An arginine on a loop of 8-oxo-dGTP diphosphatase offers a binder both a positive charge and a long side chain to lie against. Near it, a helix of this target presents a leucine between charged residues. The binder considered here is a helical minibinder of 69 residues.

Target sequence: MVARTPISVAALVRDGLVLLVHRHPSRRWYPDCWDLVGGHVESGELPHQAVSRECLEELGVRVHDPAPFPLTISDPNLEMHAFLVTRWDGEPVNAAPAEHDDLRWFRPSDLADLKLAHPASLSSILSAVQLATASPVRITHASQTPSTSPRRRSPGTPRSMR

Starting binder sequence: MTIEEEMREFFREFLRRFDGLSVPELFRAHKRFTRRFAKKVETDEEWDALYELQKKMYDLIMEKKRAEQ

A model of the two together, with the target as the first chain:
Amino acid sequence: MVARTPISVAALVRDGLVLLVHRHPSRRWYPDCWDLVGGHVESGELPHQAVSRECLEELGVRVHDPAPFPLTISDPNLEMHAFLVTRWDGEPVNAAPAEHDDLRWFRPSDLADLKLAHPASLSSILSAVQLATASPVRITHASQTPSTSPRRRSPGTPRSMR
Amino acid sequence: MTIEEEMREFFREFLRRFDGLSVPELFRAHKRFTRRFAKKVETDEEWDALYELQKKMYDLIMEKKRAEQ
Repeated sequence: MVARTPISVAALVRDGLVLLVHRHPSRRWYPDCWDLVGGHVESGELPHQAVSRECLEELGVRVHDPAPFPLTISDPNLEMHAFLVTRWDGEPVNAAPAEHDDLRWFRPSDLADLKLAHPASLSSILSAVQLATASPVRITHASQTPSTSPRRRSPGTPRSMR
Repeated sequence: MTIEEEMREFFREFLRRFDGLSVPELFRAHKRFTRRFAKKVETDEEWDALYELQKKMYDLIMEKKRAEQ
């Protein structure tokens, strides 16, 4: 069996909208289409670590408690690790303009009209958005103050640089 | 040298070279910074330092980009 390339992706969901990035037309793979933010899982990295790194690299946000969800794609060479994200620090921006030329919040009802990198993933993304809005995932900050949070994520979050 | 000290050293060099680099070159430096240190940070304090410094880099680059438009 040929090993597939591991990829981690994030569906950032806020107010029933999902964030997509538009892949730059110059990209070697899947150019000029809308996709979830993400990238390769690198050597020595777990899929959830890769998704946190990619969100910081590409959107400038620190994500919290990414939650796995099943994502269906047609490309047999890729192993997709998809994560629903409903909590993060910062506001998403295009921090990787060589890789993406736009980012945008979409209503689920608008997704079918888009040129998606992975069209077979549409129903998976719709299900993840619905799950996030109908049954909110309990998301905790990594330990910030003594007063409560469940202890989950190691890359958690102090506040500011001085 | 701690990871935080390494990040701040990178940031000082980024600042020193900032005026002499183009916006695309500056985004490449921002990417190198974020990739290198996102793989190394382990504690909440280290993650916060990474987040804050990469945000400062991004904000500076965008200020330069807007001034050139």

All structures here are models, and every stated effect on binding comes from calculation, not experiment.

At the start, the binder's Asp44 and Asp48 form salt bridges with that arginine, the target's Arg62. The binder's second and third helices flank the target's Leu56. Each trial makes substitutions in the reference, the best binder so far, and is compared with it.

What does A49L do in the binder's third helix?

Prediction: The variant binds far more weakly. Neither alanine nor leucine makes a steady contact with the target here, so the contacts do not explain the loss. Ala49 stays.

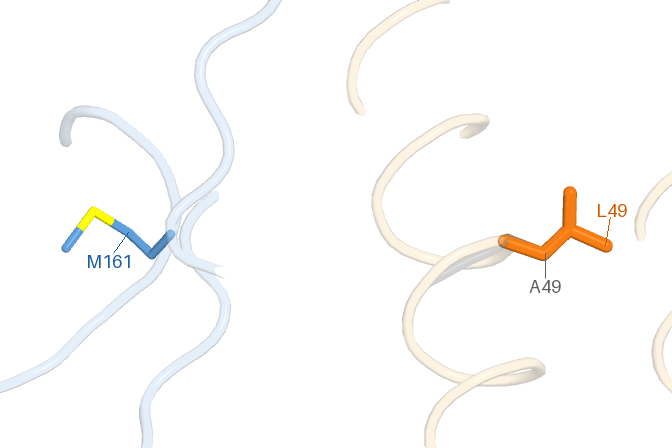
A49L beside the target's Met161, with the old side chain gray, the new one orange and target residues blue. Throughout, dashed lines are the polar contacts of just the one model drawn; a bond that most other predictions lack is treated as absent in the text.

How does E4L, in the first helix, affect binding?

Prediction: Binding is essentially unchanged. A negative charge gives way to a hydrophobic side chain, but neither engages the target. The reference keeps Glu4.

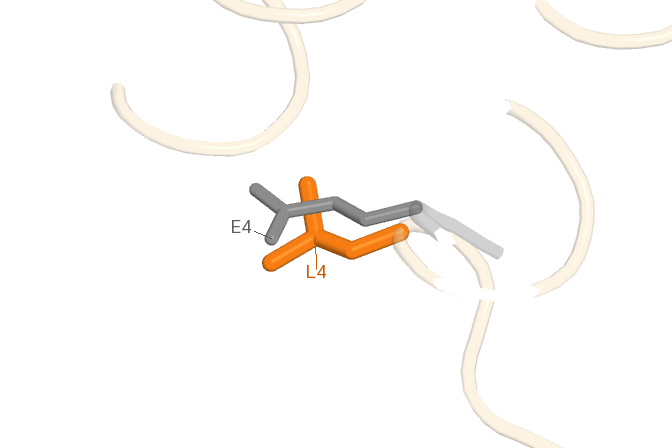
E4L, with no target residue close enough to draw.

What follows from combining D44E and Y51F in the third helix?

Prediction: Binding is greatly reduced. Glu44, one methylene longer than aspartate, keeps the salt bridge to the target's Arg62. Tyr51 rested against the target's Asp89, whereas Phe51, lacking the hydroxyl, also reaches its Leu56, Val61, Arg62 and Gly90. The binder shifts, and its Gln54 gains a hydrogen bond to the target's Leu56 backbone. Added contacts evidently need not improve a design. This trial cannot separate the two substitutions, and neither is kept.

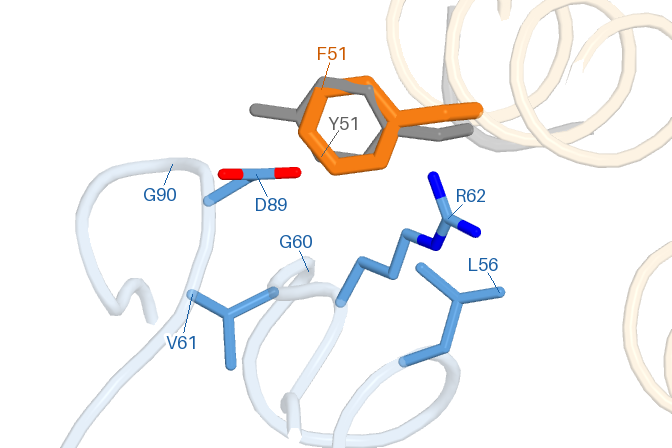
Y51F among the target's Leu56, Gly60, Val61, Arg62, Asp89 and Gly90.

How does A49L fare together with Y51F?

Prediction: This pair binds much more weakly than the reference. Leu49 has no steady partner, while Phe51 adds the target's Val61 to the existing Asp89 contact. Again the binder moves and its Gln54 hydrogen-bonds to the target's Leu56 backbone. A49L was already costly alone, so this says little about Phe51. Both are set aside.

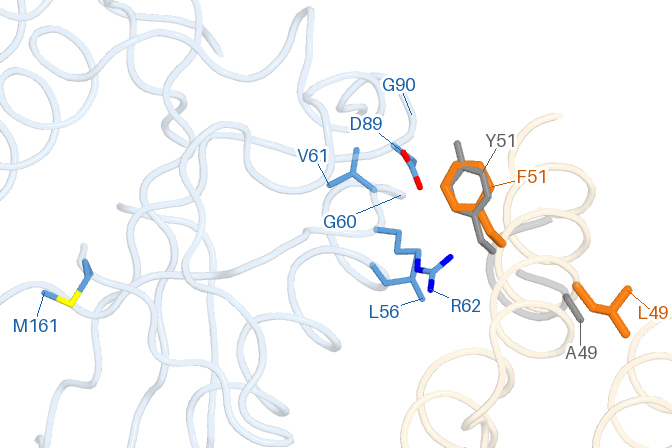
Y51F and A49L with the target's Leu56, Gly60, Val61, Arg62, Asp89, Gly90 and Met161.

What does Y51F do by itself?

Prediction: Binding is sharply reduced. The ring now touches the target's Val61 and Arg62 as well as Asp89, and the binder shifts. In this reference, removing the hydroxyl is enough to cause a large loss, although the contacts do not show why. Tyr51 is retained.

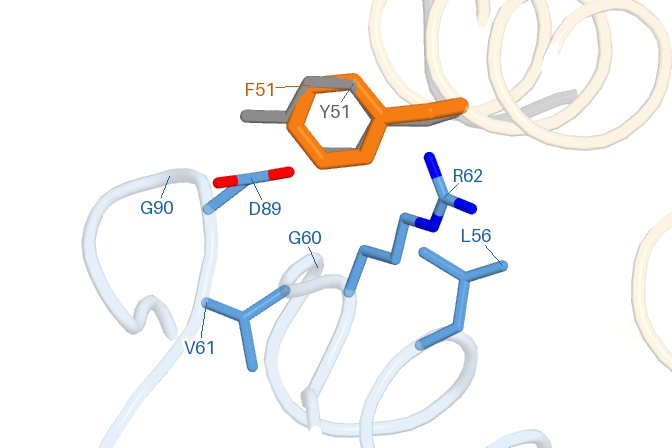
Y51F near the target's Leu56, Gly60, Val61, Arg62, Asp89 and Gly90.

What is the effect of L50F, also in the third helix?

Prediction: The variant binds far more weakly. Leu50 lies against the target's Leu56, a simple hydrophobic pairing, but with phenylalanine the binder cannot be placed reliably. A larger, rigid ring may not fit the space that leucine fills. Leu50 stays.

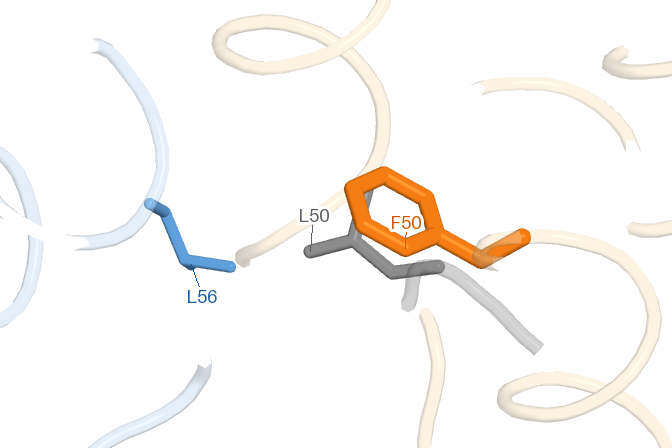
L50F beside the target's Leu56.

How does the design respond to W47D in the same helix?

Prediction: Binding is improved. Trp47 lay against the target's Leu56 and Arg62, whereas Asp47 forms a salt bridge with Arg62. As the binder repositions, its Asp44 loses the bridge to that arginine. Its Tyr51 meanwhile gains contact with the target's Arg62 and a hydrogen bond to the Gly90 backbone. A small acid probably suits the arginine better than a bulky ring, though the new placement may contribute too. This variant becomes the reference.

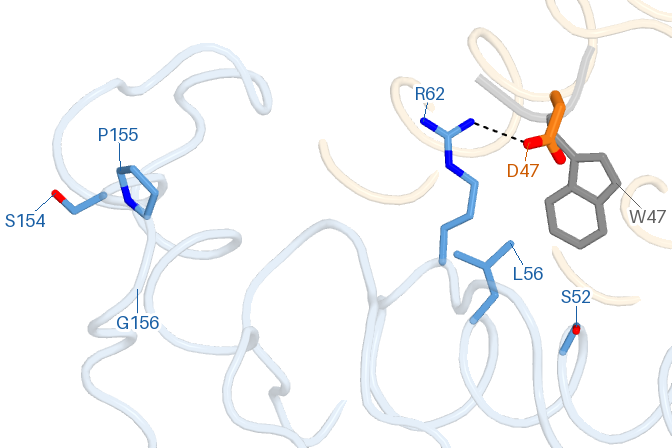
W47D with the target's Ser52, Leu56, Arg62, Ser154, Pro155 and Gly156.

What does A49L do now that Asp47 is present?

Prediction: Binding is reduced. Position 49 still has no steady target contact with either side chain, and the loss comes despite a new hydrogen bond from the binder's Gln54 to the target's Leu56 backbone. Leucine may act indirectly, through the packing of the binder's own helices. Ala49 remains.

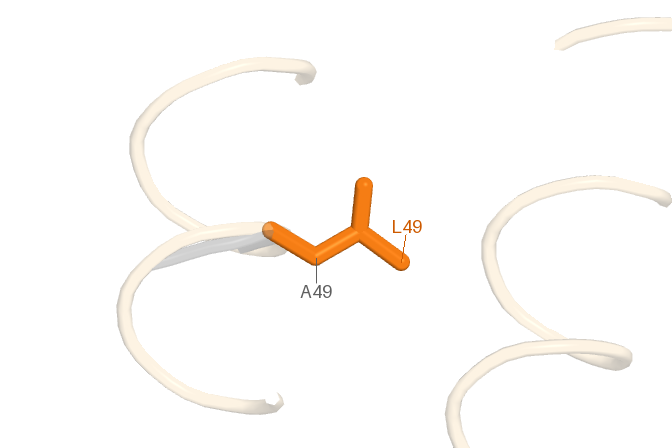
A49L, with the old binder laid onto the new pose and no target residue close enough to draw.

What happens when A38S, in the second helix, accompanies Y51F?

Prediction: The pair binds more tightly. Ser38 adds a small polar group and, like alanine, sits against the target's Arg53. Phe51 gives up the tyrosine's hydrogen bond to the target's Gly90 backbone, keeps its Arg62 and Asp89 contacts, and adds Leu56 and Val61. Y51F was costly while Trp47 was present, so its effect may depend on its neighbours, or Ser38 may supply the gain. Neither is tested alone in this setting, and both enter the reference.

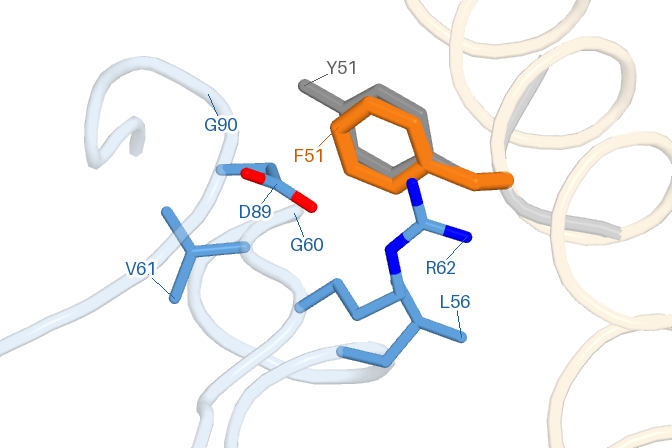
Y51F, with the old binder laid onto the new pose, among the target's Leu56, Gly60, Val61, Arg62, Asp89 and Gly90.

How does D44E alone affect this reference?

Prediction: Binding stays about the same. Position 44 has been without a steady target partner since W47D, and the longer glutamate does not restore one. Asp44 is kept.

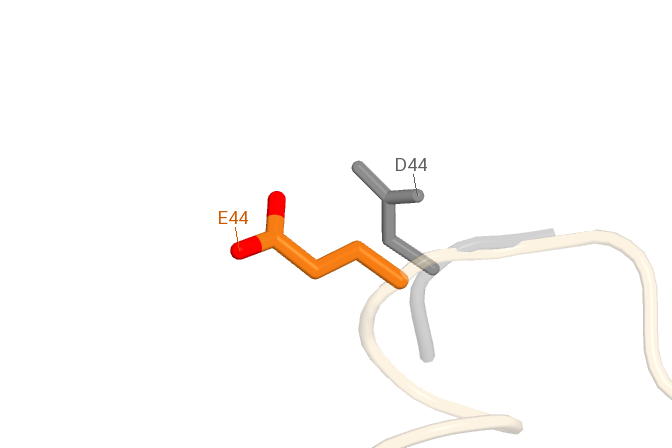
D44E, with no target residue near enough to show.

What comes of E68L, near the end of the third helix?

Prediction: There is no appreciable change in binding. Neither the acid nor the leucine holds a contact with the target, which probably explains the tolerance. The reference keeps Glu68.

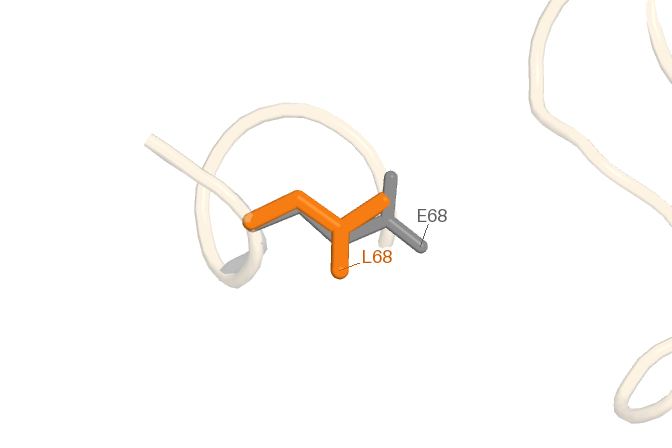
E68L, with no target residue in drawing range.

What do R17Y, in the first helix, and E52V, in the third, do together?

Prediction: Binding is roughly unchanged. Two charged side chains become uncharged and the binder shifts, but neither position engages the target before or after. Neither substitution is carried forward.

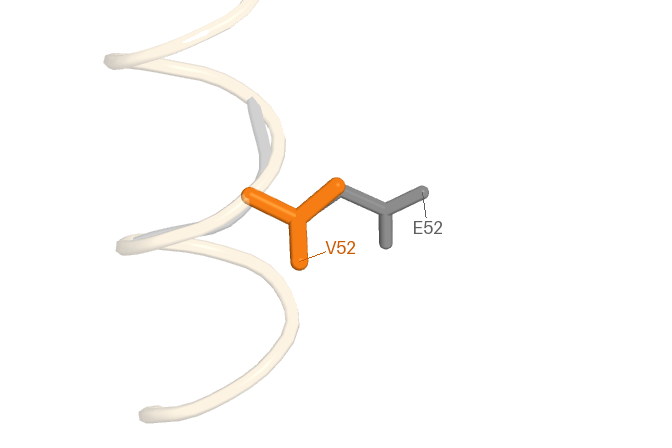
E52V, with the old binder laid onto the new pose and no target residue close enough to draw.

How does F51N alter the interface?

Prediction: Binding is greatly reduced. Phe51 lay against the target's Leu56, Val61, Arg62 and Asp89, while the asparagine variant has no dependable placement on the target. A short polar amide probably cannot cover the surface that an aromatic ring does. Phe51 stays.

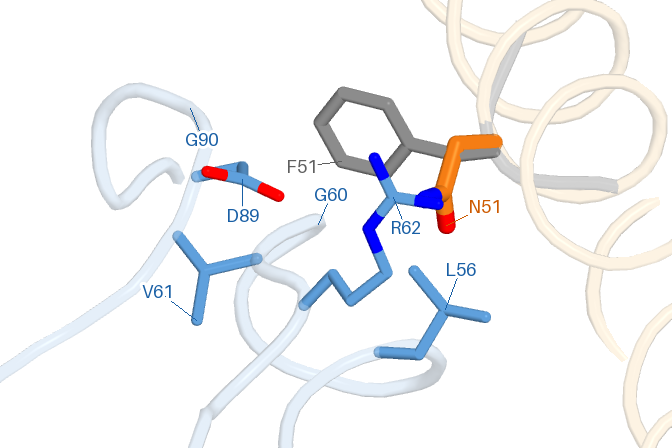
F51N, with the variant laid onto the earlier design's pose, near the target's Leu56, Gly60, Val61, Arg62, Asp89 and Gly90.

What is the result of T34V in the second helix?

Prediction: The variant binds more tightly. Valine has threonine's branched shape, with a methyl in place of the hydroxyl, and touches the same target residues, Leu56 and Glu57. A fully nonpolar side chain plausibly suits the leucine better. The binder's Lys31 also gains a salt bridge with the target's Glu57, while its Lys39 loses one with the target's Glu42. Val34 joins the reference.

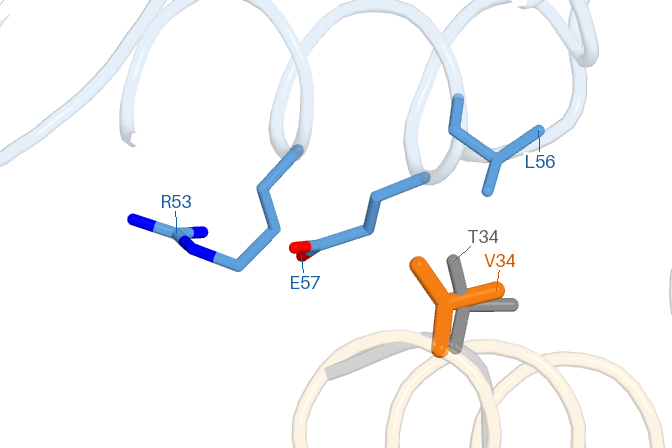
T34V beside the target's Arg53, Leu56 and Glu57.

What does D59N do in the third helix?

Prediction: Binding holds about level. The amide removes a negative charge at a position that has no steady target contact in either form. Asp59 is retained.

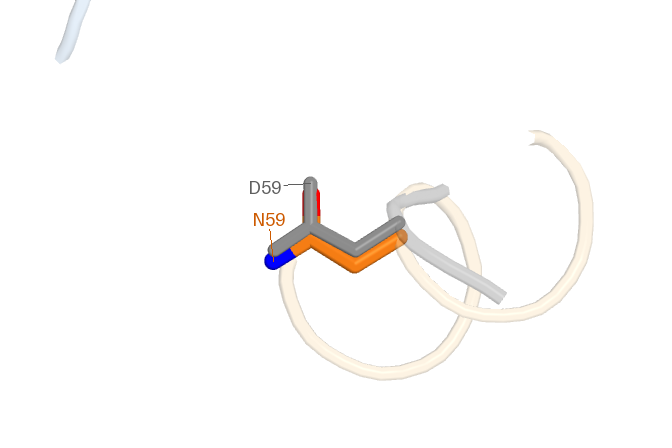
D59N, with no target residue near enough to draw.

How does F27Y, in the second helix, compare with the reference?

Prediction: Binding is much the same. Both rings lie against the target's Ala95 and Pro97, so the added hydroxyl appears to be tolerated without helping. Phe27 stays.

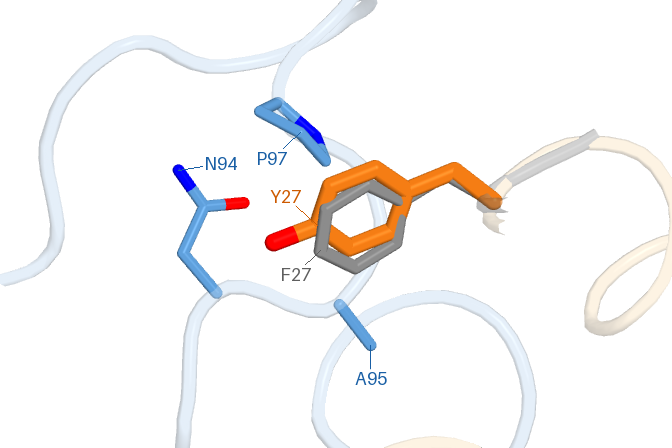
F27Y beside the target's Asn94, Ala95 and Pro97.

The best design overall carries T34V, A38S, W47D and Y51F. It is predicted to bind far more tightly than the starting binder, and its interface is modelled with confidence.

Final binder sequence: MTIEEEMREFFREFLRRFDGLSVPELFRAHKRFVRRFSKKVETDEEDDALFELQKKMYDLIMEKKRAEQ

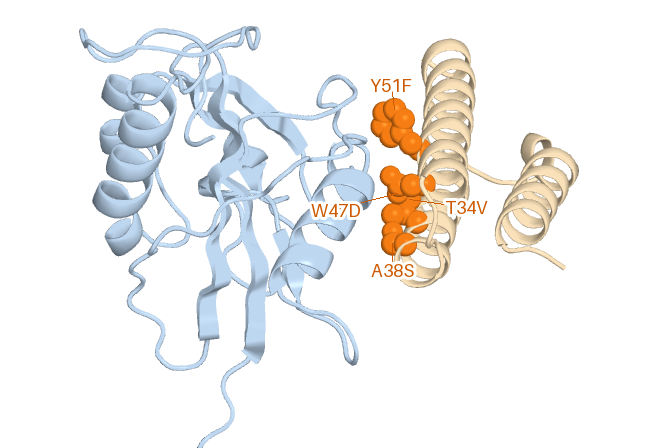
The whole final complex, with the target pale blue, the binder pale orange and side chains that differ from the start as orange spheres.

For this target, the predictions favor nonpolar side chains around its Leu56 and acids beside its Arg62. In the binder, that means valine at 34, leucine at 50, and aspartate at 47 alongside the untested Asp48. Position 51 appears to need an aromatic ring, with phenylalanine favored over tyrosine only in the company of Asp47 and Ser38. That small serine sits against the target's Arg53, and either phenylalanine or tyrosine at binder position 27 covers the target's Ala95 and Pro97.

Other modelled contacts are never varied. The binder's Lys31 pairs with the target's Glu57 and Glu99, and its Arg35 with the target's Glu42 and Glu57, despite lying near the like-charged Arg53. The binder's Gln54 touches the target's Leu56, and its Tyr58 the target's Val93 and Ala95.

The predictions argue against tryptophan at binder position 47, phenylalanine at 50, asparagine at 51, and leucine at 49, even though that last position makes no steady target contact. The substitutions tried at the other non-contacting positions offer no clear gain in predicted binding.